# Substitutions in a nanobody against a HicB-like antitoxin

The target is the HicB-like antitoxin of toxin-antitoxin system domain-containing protein from an Acidobacteriota bacterium.

Target sequence: MQLHAVQVPVSAPVLVECIFWPEDDAWKGASQELSLSVHGSNFEETKRNMEAALQIYIQSVLHNHKTRQRKRD

Starting nanobody (VHH), numbered sequentially along the chain: EVQLVESGGRLVRTGGSLRLSCAASGDTSSIYAVGWFRQAPGKEREVVAEIKWSGGSTWHADFVKGRFTISRDNAKNTVYLQMNSLKPEDTAVYYCAALLRGPSGNYHLHWGQGTQVTVSS

Modelled complex:
């Protein structure tokens, strides 16, 4: 019997509470829970920058989990 | 305090290859992870690939899997995006972004200025 190793894509909504505010002709955004901050020229850009920061952060956390499991095994 | 400079974008033919570079300078010890993003005209910016600074773990979006590879040269503080089997739909401005972790454990995102990739038929 051969093992079939495949990567299974997962899509799940993850809701993270963020706050956004204007500051000095720009915009700031933050996730207090994750201690993440971003900036942008307007609200929509700042929100998209937060999404990018969260994407990088979450993928990095997920990988740390997989690496720790492999070392234990 | 961290600077990111993308380079390597140019015009290439369909099926061609290209390597993008993202050179980091300044307080590079604060870098937690780096991502490549792209934005085509009239479209929303989308994540392409990510690499964790420590350990070098990578992730690639499904639409580039098998074609693009993110990597890092630790000695040069440079992240690369190797792009193979290029298609016209890969035409975009490519940006690198670094997720920085400050001394108090807070994270913030820093963008490069982008490099244009154009894939012709």
């Amino acid at each position: 019997m051969q093992l079939h190793a495949v990567q299974v894509p997962v899509s799940a909504p993850v809701l993270v509470e963020c706050i956004f505010w204007p500051e000095d002709d720009a915009w700031k955004g933050a996730s207090q829970e994750l201690s993440l901050s971003v900036h942008g020229s307007n609200f929509e850009e700042t929100k998209r920058n937060m999404e990018a920061a969260l994407q990088i952060y979450i993928q990095s956390v997920l990988h740390n989990h997989k690496t720790r499991q492999r070392k234990r095994d | 305090e961290v600077q990111l400079v993308e380079s390597g974008g140019r015009l290439v033919r369909t099926g061609g290859s290209l390597r993008l570079s993202c050179a980091a300078s300044g307080d590079t010890s604060s870098i937690y992870a780096v991502g490549w993003f792209r934005q085509a005209p009239g479209k929303e910016r989308e994540v392409v690939a990510e690499i964790k600074w420590s350990g070098g773990s990578t992730w690639h979006a499904d639409f580039v899997k098998g074609r693009f590879t993110i990597s890092r040269d630790n000695a040069k503080n440079t992240v690369y995006l190797q792009m193979n089997s290029l298609k016209p739909e890969d035409t975009a401005v490519y940006y690198c972004a670094a997720l920085l972790r400050g001394p108090s454990g807070n994270y913030h995102l820093h963008w490069g200025q982008g490099t244009q990739v154009t894939v012709s038929s």

All structures and outcomes described here come from computational predictions of the interface, not from measurements.

## Round 1: Y107I

Y107I, in CDR3, is predicted to leave binding about the same, so the starting design remains the parent. Like tyrosine, isoleucine forms backbone hydrogen bonds with target Ser35 and Ser37 and rests against Leu36 and Tyr57. These contacts appear not to need an aromatic ring.

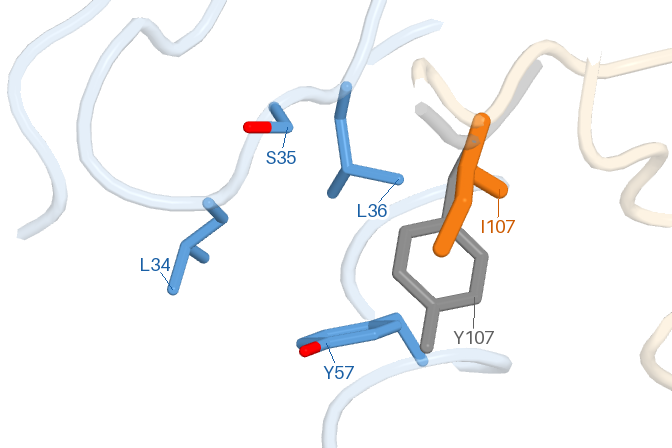
Y107I, with the old side chain in gray, the new one in orange, and target Leu34, Ser35, Leu36 and Tyr57 in blue. In every panel, a dashed line is a polar contact in that particular model; the text follows the consensus of the predictions, so the two can differ.

## Round 2: L99W

The CDR3 substitution L99W is predicted to diminish binding greatly and is dropped. Binder Leu99 sits against a hydrophobic patch formed by target Leu36, Ile56 and Tyr57. The variant cannot be placed reliably on the target, possibly because the much larger indole ring has no room there.

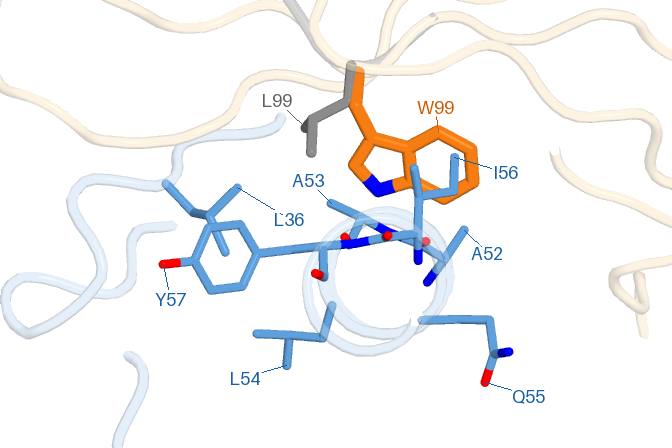
L99W overlaid on the parent's pose, near target Leu36, Ala53, Ile56 and Tyr57.

## Round 3: E50M

With E50M in CDR2, the nanobody is predicted to bind more weakly, and the parent stays. Binder Glu50 hydrogen-bonds to target Gln55 and also contacts Ile56 and Gln59. Methionine is a poor hydrogen-bond partner, which may explain the loss, although the variant's binding geometry is uncertain.

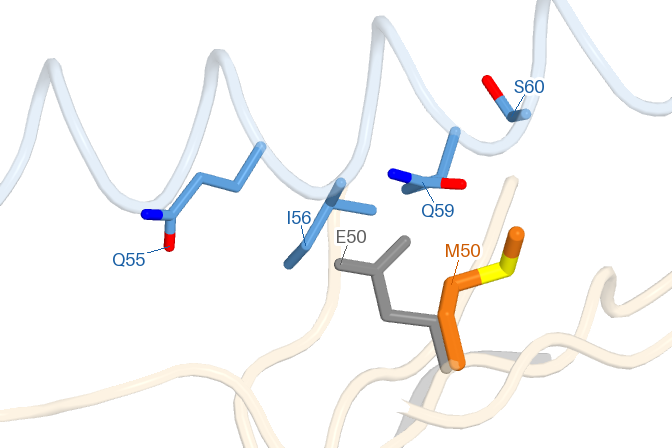
E50M beside target Gln55, Ile56, Gln59 and Ser60.

## Round 4: L109A

L109A, in CDR3, is predicted to diminish binding sharply and is not kept. Binder Leu109 lies against Asn49, Ala52 and Ala53 on a target helix. No dependable model of the variant complex emerges, but a lone methyl group probably cannot fill the space that leucine occupies.

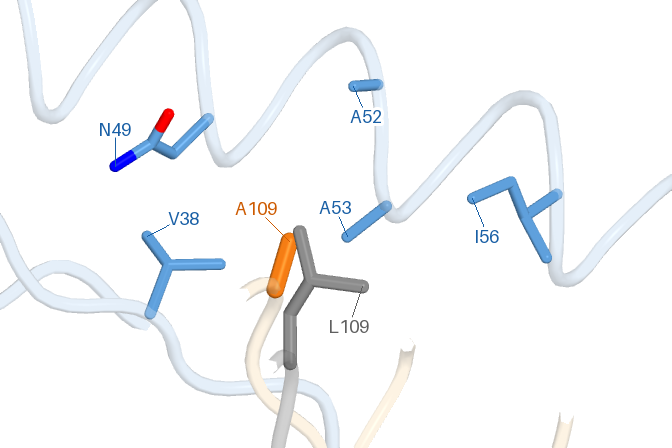
L109A with target Val38, Asn49, Ala52, Ala53 and Ile56.

## Round 5: N106F

N106F, in CDR3, is predicted to boost binding, and this variant becomes the parent. Asparagine only grazes target Ser35, whereas phenylalanine lies across Gln32, Ser35 and Leu36. The broad nonpolar ring plausibly buries more surface, outweighing the packing lost between binder Leu109 and target Ala52, and between binder Trp111 and target Asn49.

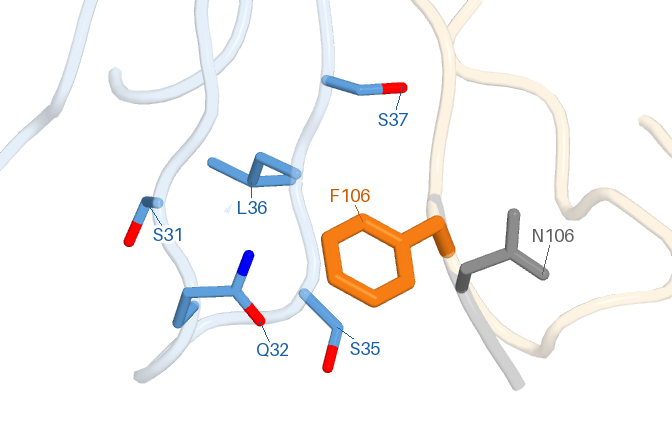
N106F near target Gln32, Ser35 and Leu36.

## Round 6: L109F

Predicted binding is essentially unchanged by L109F, so leucine stays. Phenylalanine keeps the contacts with target Asn49 and Ala53, reaches Val38 and Ala52, and makes a backbone hydrogen bond with Ser37. Binder His108 meanwhile loses its hydrogen bond to that serine. The site seems to accept a larger hydrophobic group without net benefit.

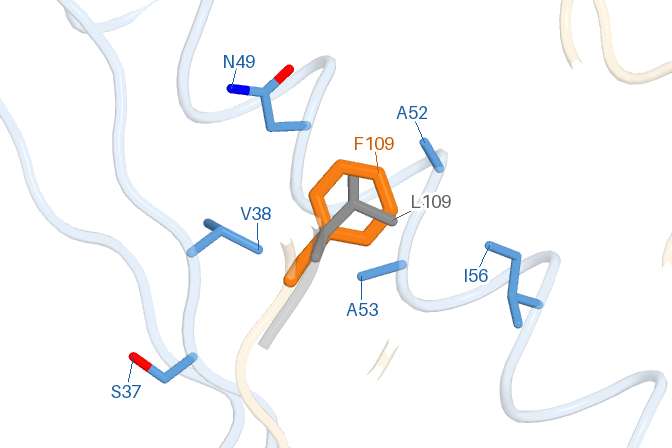
L109F among target Ser37, Val38, Asn49, Ala52 and Ala53.

## Round 7: L109V

The L109V variant is predicted to bind far more weakly and is set aside. The parent's leucine contacts target Asn49 and Ala53, while the variant has no well-defined placement. Given the alanine and phenylalanine results, position 109 probably needs at least the reach of leucine.

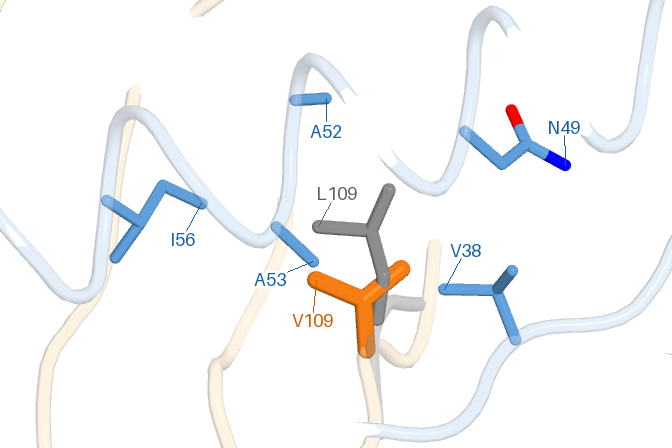
L109V facing target Val38, Asn49, Ala52 and Ala53.

## Round 8: A97D

A97D, at the base of CDR3, is predicted to diminish binding greatly, and alanine is retained. Binder Ala97 lightly brushes target Ile56, and aspartate makes only marginal contact with Ala52 and Ile56. Binder Trp111 loses its packing against target Ala52, while binder Trp59 gains a hydrogen bond to target Gln59. A likely cost is stripping water from a charged group beside a nonpolar surface.

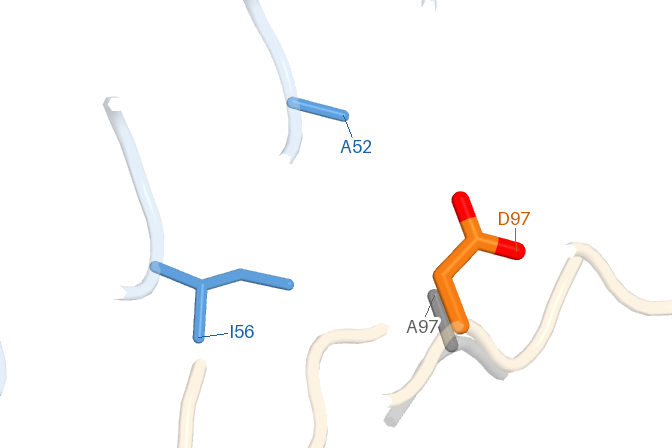
A97D next to target Ala52 and Ile56.

## Round 9: H108V

The CDR3 variant H108V is predicted to bind about as tightly as the parent and is not adopted. Histidine hydrogen-bonds to target Ser37, which valine scarcely reaches. That bond apparently contributes little in this parent.

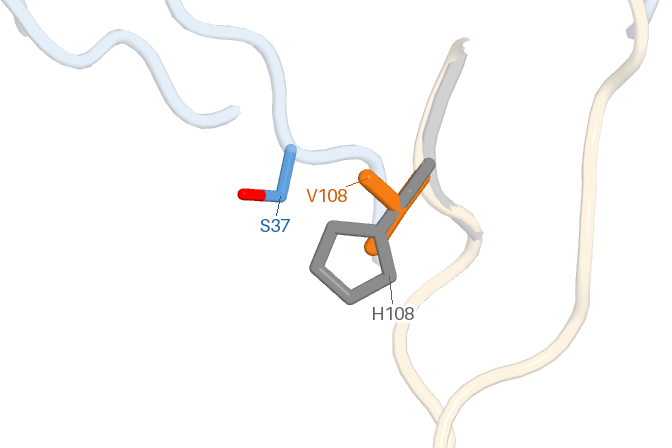
H108V beside target Ser37.

## Round 10: Y107I

Y107I, now on the parent carrying N106F, again has little predicted effect, and tyrosine stays. The backbone bonds to target Ser35 and Ser37 persist, as does the packing against Leu36 and Tyr57. Binder Leu109 gains contacts with target Ser37 and Val38, while binder Leu99 loses touch with target Leu36; these shifts may offset each other.

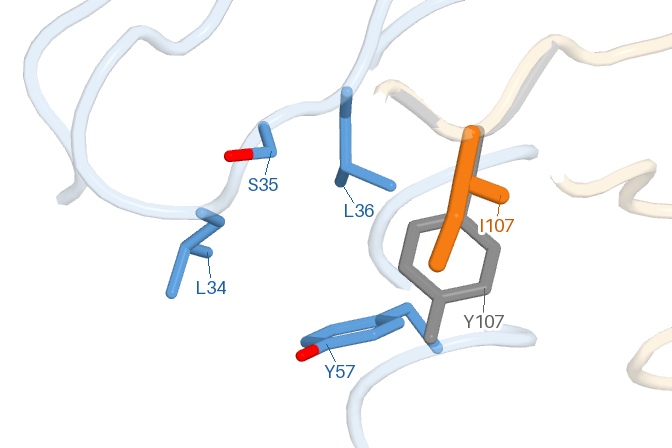
Y107I with target Leu34, Ser35, Leu36 and Tyr57.

## Round 11: E50Q

With E50Q, the nanobody is predicted to bind more tightly, making E50Q/N106F the parent. Glutamine preserves the hydrogen bond to target Gln55 and adds one to the backbone of Ile56. Binder Leu109 also recovers its backbone bond with target Ser37. An amide can donate hydrogen bonds as well as accept them, which may explain its advantage over both glutamate and methionine.

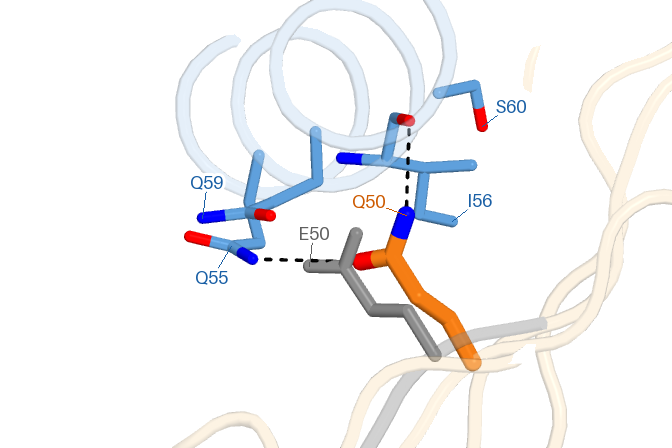
E50Q alongside target Gln55, Ile56, Gln59 and Ser60.

## Round 12: F106Q

F106Q is predicted to diminish binding and is discarded. Glutamine still meets target Ser35 but gives up the ring's contacts with Gln32 and Leu36. A flexible polar side chain seems to cover this surface less well, and a new hydrogen bond from the backbone of binder Thr58 to target His63 does not compensate.

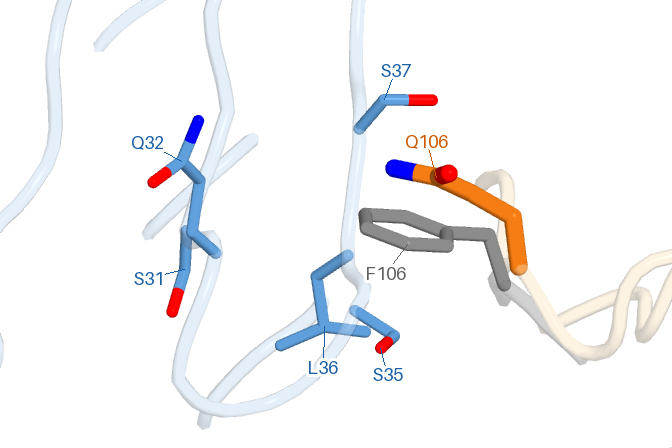
F106Q near target Gln32, Ser35 and Leu36.

## Round 13: F106N

The reversion F106N is predicted to bind more weakly, so phenylalanine remains. Contact at this position shrinks to a slight touch on target Ser35, and binder Leu109 loses its backbone bond with target Ser37. This mirrors round 5 and suggests that the ring still matters alongside binder Gln50.

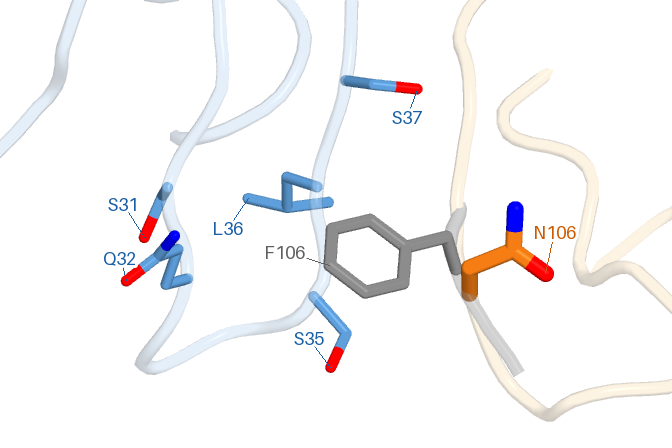
F106N with target Gln32, Ser35, Leu36 and Ser37.

## Round 14: L99F

L99F is predicted to diminish binding severely, leaving the parent unchanged. Here binder Leu99 nestles among target Leu36, Ala53, Ile56 and Tyr57. As with tryptophan, no reliable bound arrangement is found. Phenylalanine is also hydrophobic, so size or shape is the likelier problem.

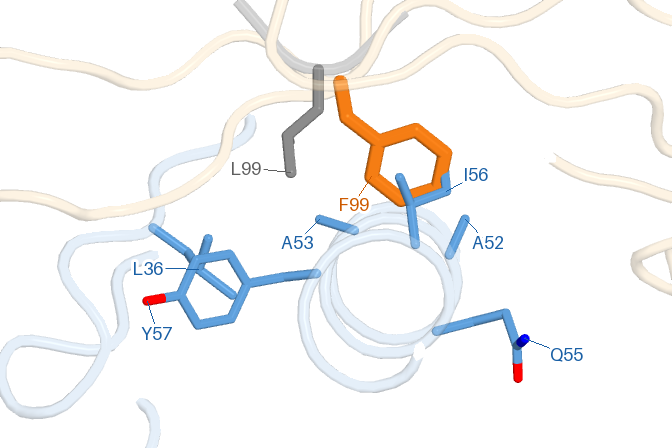
L99F overlaid on the parent's pose, near target Leu36, Ala53, Ile56 and Tyr57.

## Round 15: Y107L

Y107L is predicted to boost binding and joins E50Q/N106F in the parent. Leucine keeps the backbone pairing with target Ser35 and Ser37 and the packing against Leu36 and Tyr57. An additional hydrogen bond to Ser37 disappears, while binder His108 now presses against that serine. Leucine may simply fit better, but the contacts do not clearly explain why it helps when isoleucine, on earlier parents, does not.

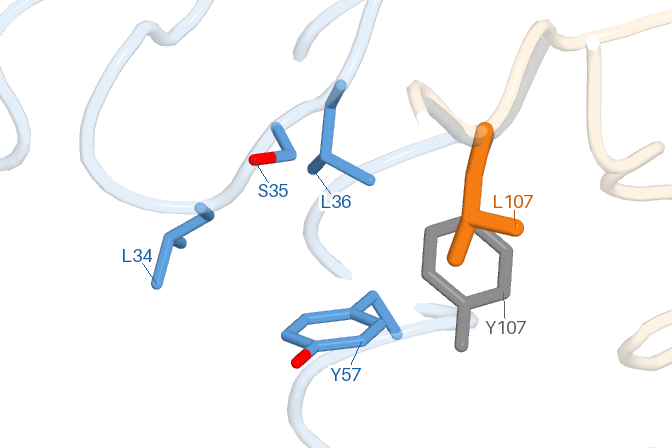
Y107L beside target Leu34, Ser35, Leu36 and Tyr57.

## Round 16: L99Y

The L99Y variant is predicted to bind far more weakly and is not carried forward. The parent's Leu99 contacts target Ala53, Ile56 and Tyr57, whereas the variant cannot be positioned with confidence. Tryptophan, phenylalanine and tyrosine fare alike, suggesting a space too confined for a rigid ring.

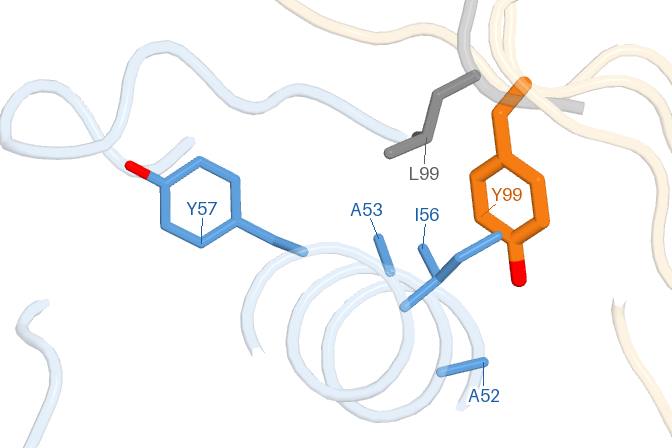
L99Y overlaid on the parent's pose, near target Ala52, Ala53, Ile56 and Tyr57.

## Final design: E50Q/N106F/Y107L

The best design carries E50Q/N106F/Y107L and is predicted to bind far more tightly than the starting nanobody. Confidence in its modelled interface is moderate.

Final sequence: EVQLVESGGRLVRTGGSLRLSCAASGDTSSIYAVGWFRQAPGKEREVVAQIKWSGGSTWHADFVKGRFTISRDNAKNTVYLQMNSLKPEDTAVYYCAALLRGPSGFLHLHWGQGTQVTVSS

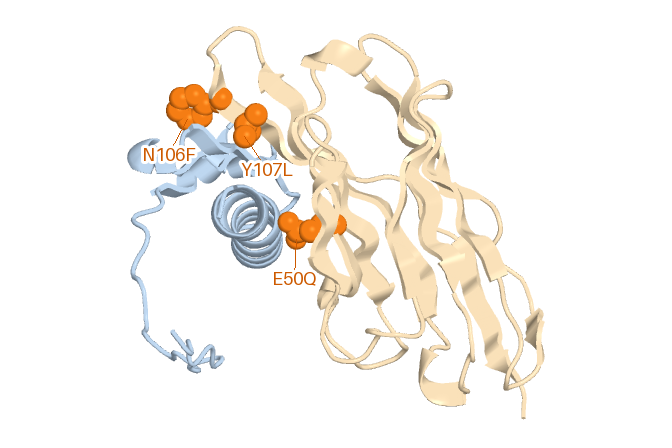
The final complex, with the target in pale blue, the binder in pale orange and the E50Q/N106F/Y107L side chains as orange spheres.

## What the target wants from a binder

The predictions favor a CDR3 whose backbone pairs with target Ser35 and Ser37 while its hydrophobic side chains cover Leu36 and the neighboring helix. Binder position 99 does best with leucine against target Ile56 and Tyr57. Position 109 takes leucine or phenylalanine, position 106 prefers phenylalanine spanning target Gln32, Ser35 and Leu36, and position 107 prefers leucine. In CDR2, the predictions favor a neutral amide at position 50, which in the final model hydrogen-bonds to target Gln55, Ser60 and the Ile56 backbone.

Binder His108 contacts target Ser37, Val38 and His39 in that model, although valine is tolerated in an earlier parent. Framework residues Phe37, Val47 and Trp111 also meet the target helix, but their preferences are untested.

On the binder, the predictions argue against aromatic rings at 99, short side chains at 109, aspartate at 97, methionine at 50 and polar amides at 106.